How does an antibody grip a surface where greasy side chains sit right beside charged ones? Burying the first kind is favorable, while burying the second is costly unless a polar partner replaces the lost water. Our target, a DUF4880 domain-containing protein from Burkholderiales, poses this problem across a patch of helices and loops.

The target sequence is: METNEWIARCSARLHAQWPRLHREQRDEVARDLWHDQRWQQSEPEVAVVEWLSQGIPVPVGTQL

The starting binder, an antibody Fv, is: VH: EVQLVESGGGLVQPGGSLRLSCAASGFTFSSYDMHWVRQAPGKGLEWVASIETRDGDTYYADSVKGRFTISADTSKNTAYLQMNSLRAEDTAVYYCARDTYTGRGGIAYWGQGTLVTVSS VL: DIQMTQSPSSLSASVGDRVTITCRASQSIFFILAWYQQKPGKAPKLLIYSATSLQSGVPSRFSGSRSGTDFTLTISSLQPEDFATYYCQQSLSESWTFGQGTKVEIK

The predicted pose of the binder on its target:
């Protein structure tokens, strides 16, 4: 699966599970999940649900 | 310094209208969601409405849908809450608030609130 | 709407006590829960976001934990400035909901 396709599917599933997560933040989380070895072999939808269920915070920079 | 200043509260009769303003400073306004949260006297917190300032998408509590309209003017760094068909149960302090950037929950910045009293 | 049920509604404690407040969601909200402190006449202050993450500037005596749909705020050693009302809040769904609040009073 192409990286962009994986990220796009991941971001779409995040939107379905967490409607109030901003588009920019969904894409950032999706990119972060892609770069985490734990998730690279998973389908994007599985990765999202497992990440949400485990309660592991996504490393995201703070903006002002 | 992030600052949020509410204005426009006051006394209004049932069925009346009122417009609240929230002047924001100290951050890039279009980069954050804005929220209104209210608190009736002696009661808990109740989320009222949110707006995504970049996209204009809006969200409302069921208790206010069809009566309240949240909006934002990015050229003025100001969010608004238009309140129509006011009821006694809308009596509350109304806080303007901004989220923590991440959007993962948490409202990090709050104004000092403006009181709306709906009474005959 | 997702209901957030806090317990207890109030508690009395002494300075130095360990205080635990719980919040239960009516359905899964994953880790998407925040805790707030509010003192009379003041706006709420964010303490914890994402169930366990400490907001910048919040003392380390505050901590959050999660087990399924049960969430806990713990104050490890209560200080005089911690007497306040505490709220949990979910922000997963389109409609956000707060718990009813827990008032922490001096014993």
């Amino acid at each position: 699966m192409e990286t962009n396709e994986w990220i796009a599917r991941c971001s779409a599933r995040l939107h379905a599970q967490w409607p109030r997560l901003h588009r920019e933040q969904r894409d950032e989380v999706a990119r972060d999940l892609w770069h985490d070895q734990r998730w690279q072999q998973s389908e994007p939808e599985v990765a999202v649900v497992e990440w949400l269920s485990q309660g592991i915070p996504v490393p995201v920079g703070t903006q002002l | 310094e992030v600052q949020l200043v509410e204005s426009g509260g006051g006394l209004v009769q049932p069925g009346g209208s009122l417009r609240l303003s929230c002047a924001a400073s100290g951050f890039t306004f279009s980069s954050y969601d804005m929220h209104w949260v209210r608190q009736a006297p002696g009661k808990g917190l109740e989320w009222v409405a949110s707006i995504e300032t970049r996209d204009g998408d809006t969200y409302y509590a069921d208790s206010v849908k069809g009566r309240f309209t949240i909006s934002a003017d990015t050229s003025k760094n100001t969010a608004y809450l238009q309140m129509n068909s006011l009821r006694a149960e809308d009596t509350a302090v109304y806080y303007c608030a901004r989220d923590t950037y991440t959007g993962r929950g948490g409202i990090a910045y709050w104004g000092q609130g403006t009181l709306v009293t709906v009474s005959s | 709407d997702i209901q957030m049920t806090q317990s207890p509604s109030s508690l009395s404690a002494s300075v130095g006590d360990r205080v635990t407040i719980t919040c239960r969601a009516s359905q899964s909200i994953f880790f998407i829960l925040a805790w707030y402190q509010q003192k009379p006449g003041k706006a709420p202050k964010l303490l914890i976001y994402s169930a366990t993450s400490l907001q910048s500037g919040v003392p380390s005596r505050f901590s959050g934990s999660r087990s399924g749909t049960d969430f806990t705020l713990t104050i490890s050693s209560l200080q005089p400035e911690d007497f306040a009302t505490y709220y949990c809040q979910q922000s997963l769904s389109e409609s956000w909901t707060f718990g009813q609040g827990t008032k922490v009073e001096i014993k």

Residues are numbered sequentially along each chain. All structures here are models, and every verdict on binding is computed from them rather than measured. At the start, the light chain lies against target Trp18, Pro19 and Leu52, the heavy chain reaches Gln25, Val60 and Gln63, and both meet Arg20. Each variant is made from the running best and compared with it.

How does heavy-chain Tyr59Glu change affinity for the target? It probably lowers it. The tyrosine, in CDR-H2, packs against target Arg20, and the glutamate variant cannot be placed with confidence. An acid near an arginine sounds attractive, but a broad ring may suit this arginine better. We keep the starting design.

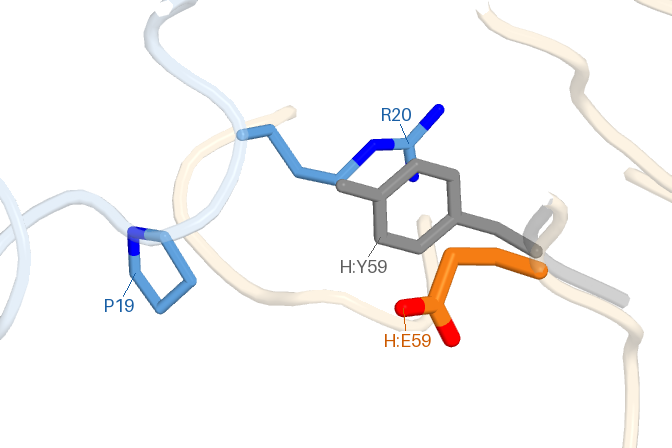
Heavy-chain Tyr59Glu near target Pro19 and Arg20, with the old side chain gray, the new one orange and target residues blue. The close-ups each come from a single predicted structure, whose polar contacts are dashed; the text counts only contacts that most of the models share.

How would binding shift if the binder took on heavy-chain Glu52Gln? It would probably stay put. This CDR-H2 glutamate has no steady partner, whereas the neutral glutamine rests against target His22. Elsewhere, heavy-chain Asp55 loses its salt bridge to target Arg23 and some CDR-H3 packing goes, so gains and losses may cancel. The mutation is not kept.

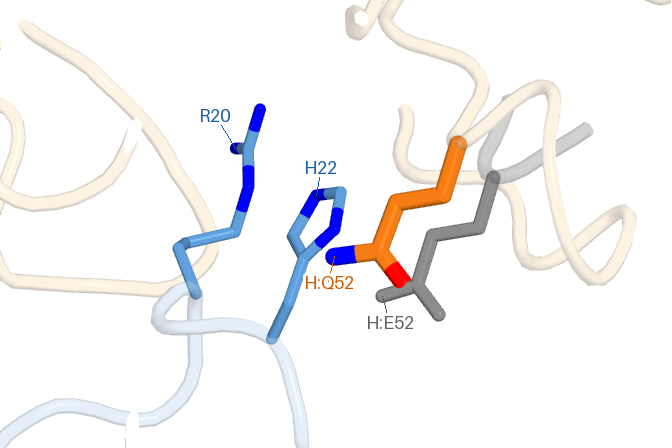
Heavy-chain Glu52Gln with target Arg20 and His22.

Do heavy-chain Asp33Ser and light-chain Ile32His together strengthen binding? No, it is predicted to weaken. Before the change, the CDR-H1 aspartate grazes target His22 and the CDR-L1 isoleucine packs on target Trp18; afterward, the binder's position is uncertain. A polar histidine may be a poor substitute against tryptophan, but we cannot separate the two mutations. Both are dropped.

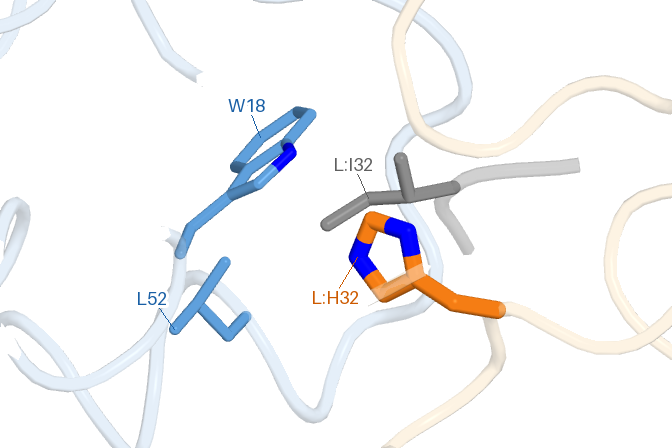
Light-chain Ile32His with target Trp18 and Leu52.

Does light-chain Glu94Tyr impair binding? Yes, the predicted loss is large. The glutamate, in CDR-L3, packs on target Pro19 and makes a backbone hydrogen bond with Arg20. With tyrosine, no reliable arrangement emerges. Perhaps the ring crowds this loop, or the negative charge near the arginine is missed. Glutamate stays.

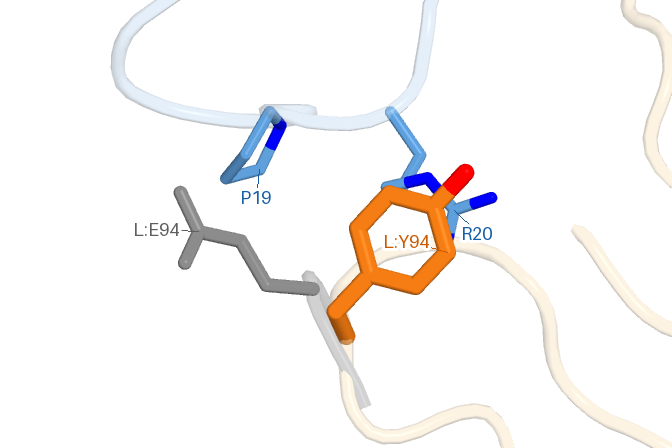
Light-chain Glu94Tyr, laid onto the earlier design's pose, with target Pro19 and Arg20.

Does light-chain Ser93Asn, one position earlier, leave binding intact? Yes, essentially untouched in the model. Serine only brushes target Arg20, and asparagine only brushes Pro19 and Arg20. Neighboring light-chain Leu92 gains a backbone-to-backbone hydrogen bond with that arginine, without evident benefit. This side chain seems peripheral, and we retain serine.

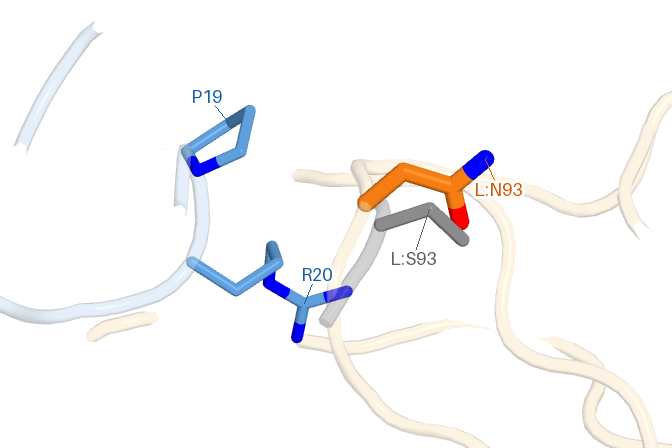
Light-chain Ser93Asn with target Pro19 and Arg20.

Does binding survive heavy-chain His35Trp? Yes, it is expected to stay about the same. Despite its larger ring, the CDR-H1 tryptophan makes as little contact with target Arg20 as histidine does. Elsewhere, heavy-chain Glu52 hydrogen-bonds to target His22, and heavy-chain Arg104 finds target Gln25 and Glu28, while the salt bridge to Arg23 disappears. These polar exchanges bring no net advance, so the running best stands.

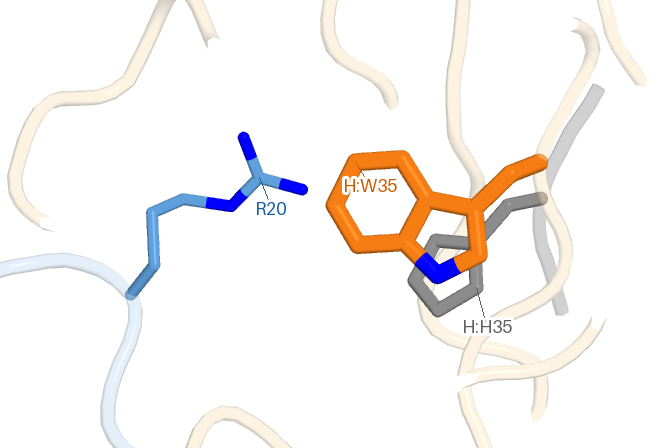
Heavy-chain His35Trp with target Arg20.

What does light-chain Ile32Leu do to affinity? It probably lowers it. Both isomers pack on target Trp18, but with leucine, heavy-chain Arg104 loses its own contact with that tryptophan, and the bridge to target Arg23 breaks. Since size and greasiness are alike, shape is the likely cause: isoleucine branches closer to the backbone. We keep it.

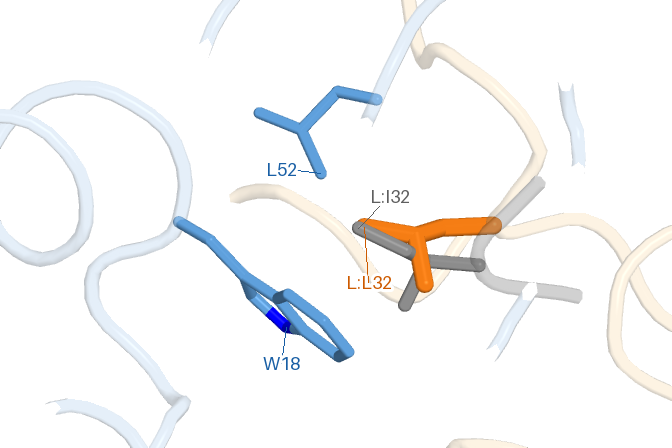
Light-chain Ile32Leu with target Trp18 and Leu52.

How would binding respond to light-chain Phe31Ile? It would probably not shift. This CDR-L1 phenylalanine touches target Trp18, Trp51, Leu52 and Gly55. Isoleucine instead packs on Ser53 and Gly55, and its backbone hydrogen-bonds to that of Leu52. Some heavy-chain contacts slip too, including the Arg23 bridge. The position apparently allows different ways of fitting, and the mutation is set aside.

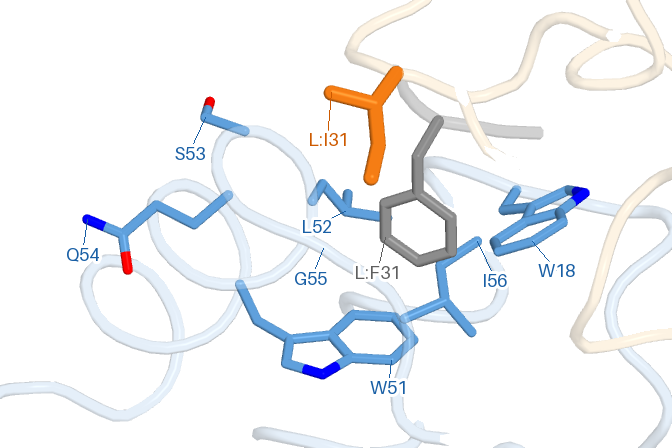
Light-chain Phe31Ile with target Trp18 and the stretch from Trp51 to Ile56.

Do heavy-chain Phe27Ile and Tyr32Arg strengthen binding? No, predicted binding stays about the same. In CDR-H1, position 27 has no steady target contact either way, and the arginine gives up the tyrosine's hydrogen bond to the backbone of target Leu64. Heavy-chain Thr102 gains a backbone hydrogen bond with target Gln25, while heavy-chain Tyr101 leaves Gln63. The bond to Leu64 looks replaceable. Neither mutation goes forward.

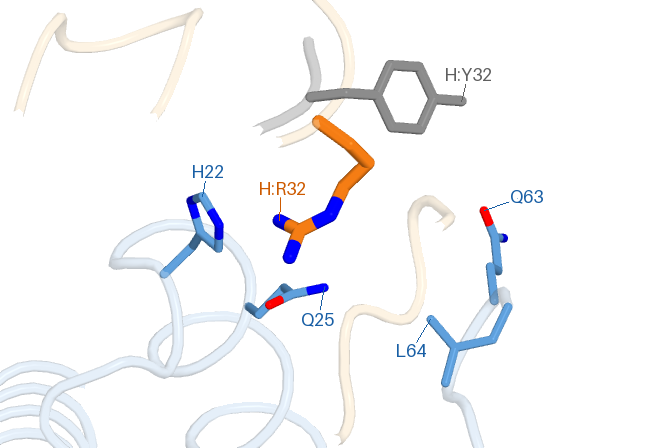
Heavy-chain Tyr32Arg with target His22, Gln25, Gln63 and Leu64.

Do heavy-chain Arg104Ala and light-chain Trp96Tyr impair binding? No, they are predicted to improve it. The CDR-H3 arginine lies against target Trp18 and Val60; alanine keeps the tryptophan contact without bringing a charge to that greasy surface. In CDR-L3, tyrosine packs on target Arg20 as tryptophan does and adds a hydrogen bond to it. Heavy-chain Thr102 also settles against target Gln25. Either mutation, or both, could be responsible. The pair becomes the running best.

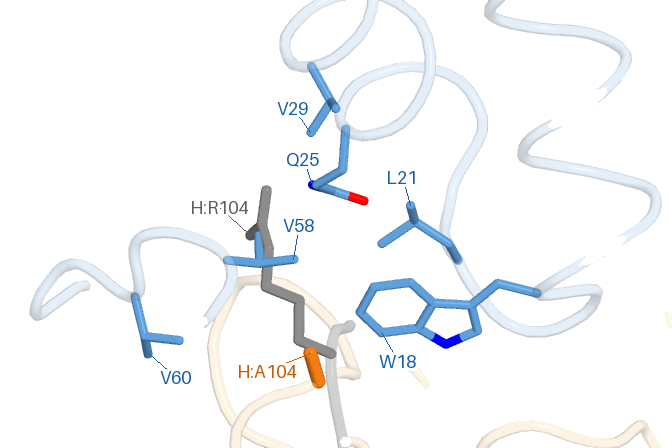
Heavy-chain Arg104Ala with target Trp18, Leu21, Gln25, Val29, Val58 and Val60.

Does heavy-chain Gly105Asp leave binding intact? Yes, the prediction hardly moves. This CDR-H3 glycine has no steady partner, and aspartate merely skims target Trp18. Heavy-chain Ala104 loses its packing on that tryptophan as heavy-chain Thr102 gains packing on target His22. The acid seems tolerated but finds no charged partner on the target, and we leave it out.

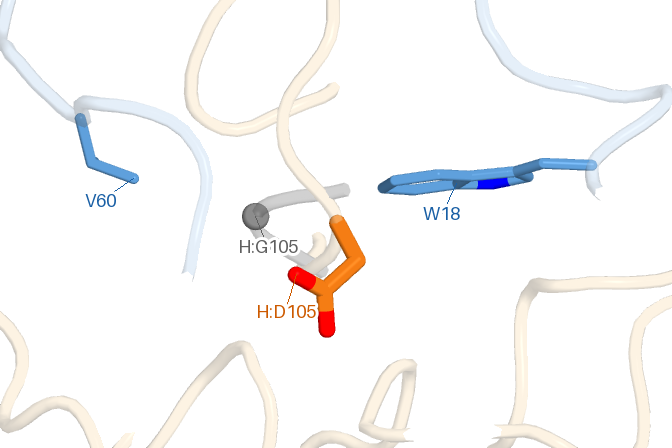
Heavy-chain Gly105Asp with target Trp18 and Val60.

Does binding survive light-chain Ile32Met intact? No, it likely weakens. Methionine still packs on target Trp18, but light-chain Phe31 loses target Trp51, and new contacts from heavy-chain Glu52 and Tyr101 to target His22 do not make up the difference. As with leucine, greasiness alone seems insufficient, which suggests that isoleucine's compact branching matters. It stays.

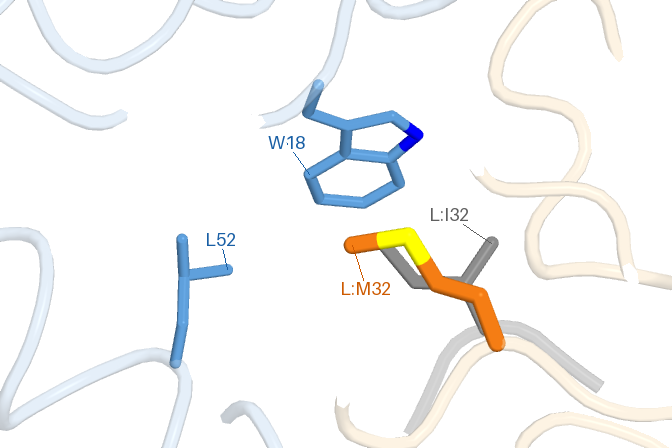
Light-chain Ile32Met with target Trp18 and Leu52.

How does heavy-chain Tyr101Thr change affinity? It probably leaves it unchanged. In the running best, this CDR-H3 tyrosine only lightly touches target His22, Gln25, Gly61 and Gln63, while the smaller threonine packs on Gly61. A large ring held so loosely may contribute little. With nothing gained, tyrosine remains.

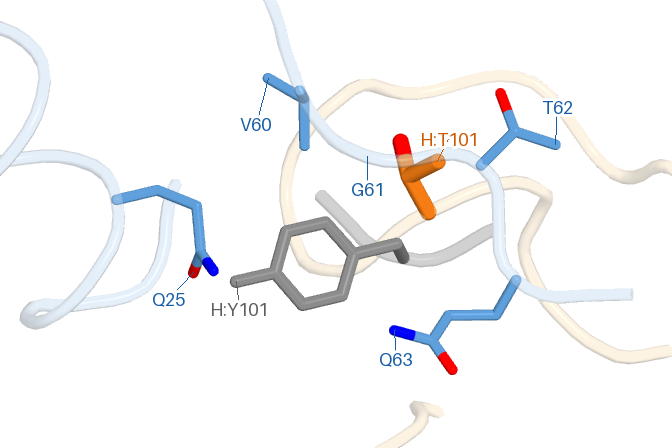
Heavy-chain Tyr101Thr with target Gln25 and the stretch from Val60 to Gln63.

How would binding shift with light-chain Ser91Tyr? It would probably strengthen. In the running best, this CDR-L3 serine makes only glancing contact with target Trp18 and Arg20. Tyrosine packs on Trp18 and makes a backbone hydrogen bond with it, while heavy-chain Thr100 gains packing on target Val60. The ring plausibly covers tryptophan surface that serine cannot reach. This variant is the new running best.

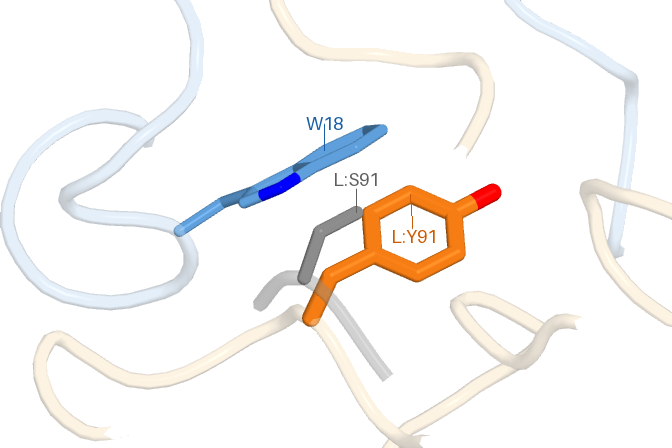
Light-chain Ser91Tyr with target Trp18.

Does light-chain Leu92Ile strengthen binding? No, computed binding is about the same. Leucine packs on target Trp18; isoleucine does too, adding contact with Gln17 and a backbone-to-backbone hydrogen bond with Arg20. These additions bring no clear gain, and the contacts do not tell us why. This CDR-L3 position seems less sensitive to branching than light-chain position 32. We keep leucine.

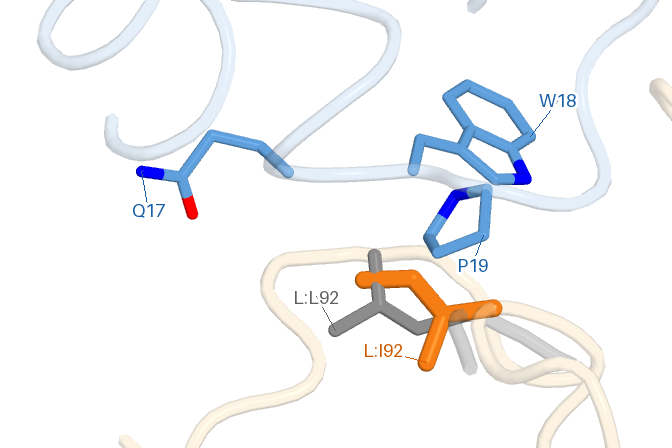
Light-chain Leu92Ile with target Gln17, Trp18 and Pro19.

Does light-chain Phe31Tyr impair binding? No, it is predicted to improve it. Phenylalanine packs on target Trp18, Leu52 and Gly55, whereas tyrosine lies against Gln54 and Gly55. Light-chain Arg66 loses its hydrogen bond to the backbone of target Ser53, but heavy-chain Thr28 gains one to target Gln63, and heavy-chain Tyr101 packs on Thr62. The added hydroxyl has no identified hydrogen-bond partner, so the benefit may come from a resettling of the interface. We carry it forward.

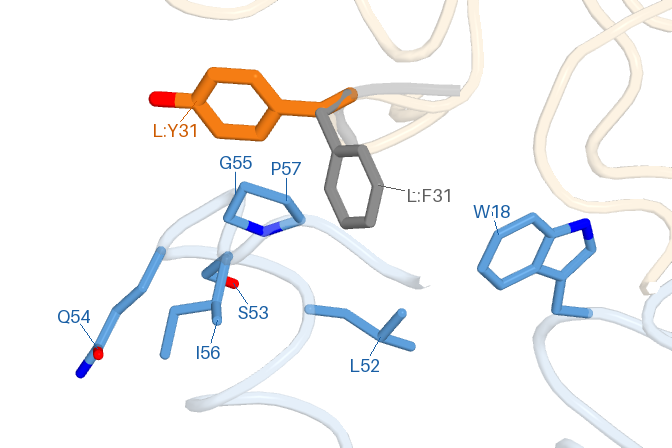
Light-chain Phe31Tyr with target Trp18 and the stretch from Leu52 to Pro57.

That variant is the best overall, combining heavy-chain Arg104Ala with light-chain Phe31Tyr, Ser91Tyr and Trp96Tyr. It is predicted to bind far better than the starting design, with a confidently modelled interface.

Its sequence is: VH: EVQLVESGGGLVQPGGSLRLSCAASGFTFSSYDMHWVRQAPGKGLEWVASIETRDGDTYYADSVKGRFTISADTSKNTAYLQMNSLRAEDTAVYYCARDTYTGAGGIAYWGQGTLVTVSS VL: DIQMTQSPSSLSASVGDRVTITCRASQSIFYILAWYQQKPGKAPKLLIYSATSLQSGVPSRFSGSRSGTDFTLTISSLQPEDFATYYCQQYLSESYTFGQGTKVEIK

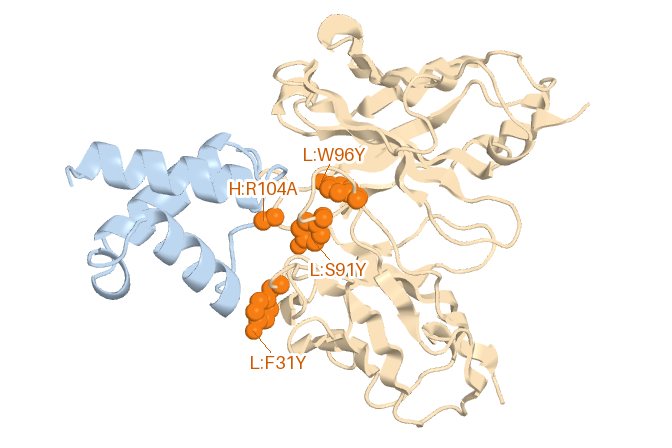
The final complex, with the target pale blue, the binder pale orange and side chains that differ from the start as orange spheres.

So what does this target want? The predictions favor close, uncharged packing around target Trp18: isoleucine at light-chain 32, tyrosine at 91, leucine or isoleucine at 92, and alanine at heavy-chain 104. At target Arg20 they favor rings with polar support, from heavy-chain Tyr59 and Ser50 and light-chain Tyr96, with light-chain Glu94 against Pro19. Remember that Ala104 and Tyr96 are only tested together. Tyrosine is also preferred at light-chain 31, beside target Gln54 and Gly55. In the final model, heavy-chain residues 100 to 102 hold target His22 and the loop around Val60 through packing and backbone hydrogen bonds, although threonine serves about as well as tyrosine at 101 in an earlier design.

The predictions argue against glutamate at heavy-chain 59, leucine or methionine at light-chain 32, and especially tyrosine at light-chain 94. Nor do they reward every added contact, since new peripheral hydrogen bonds often leave predicted binding unchanged. They favor side chains whose shape fits around the target's Trp18 and Arg20.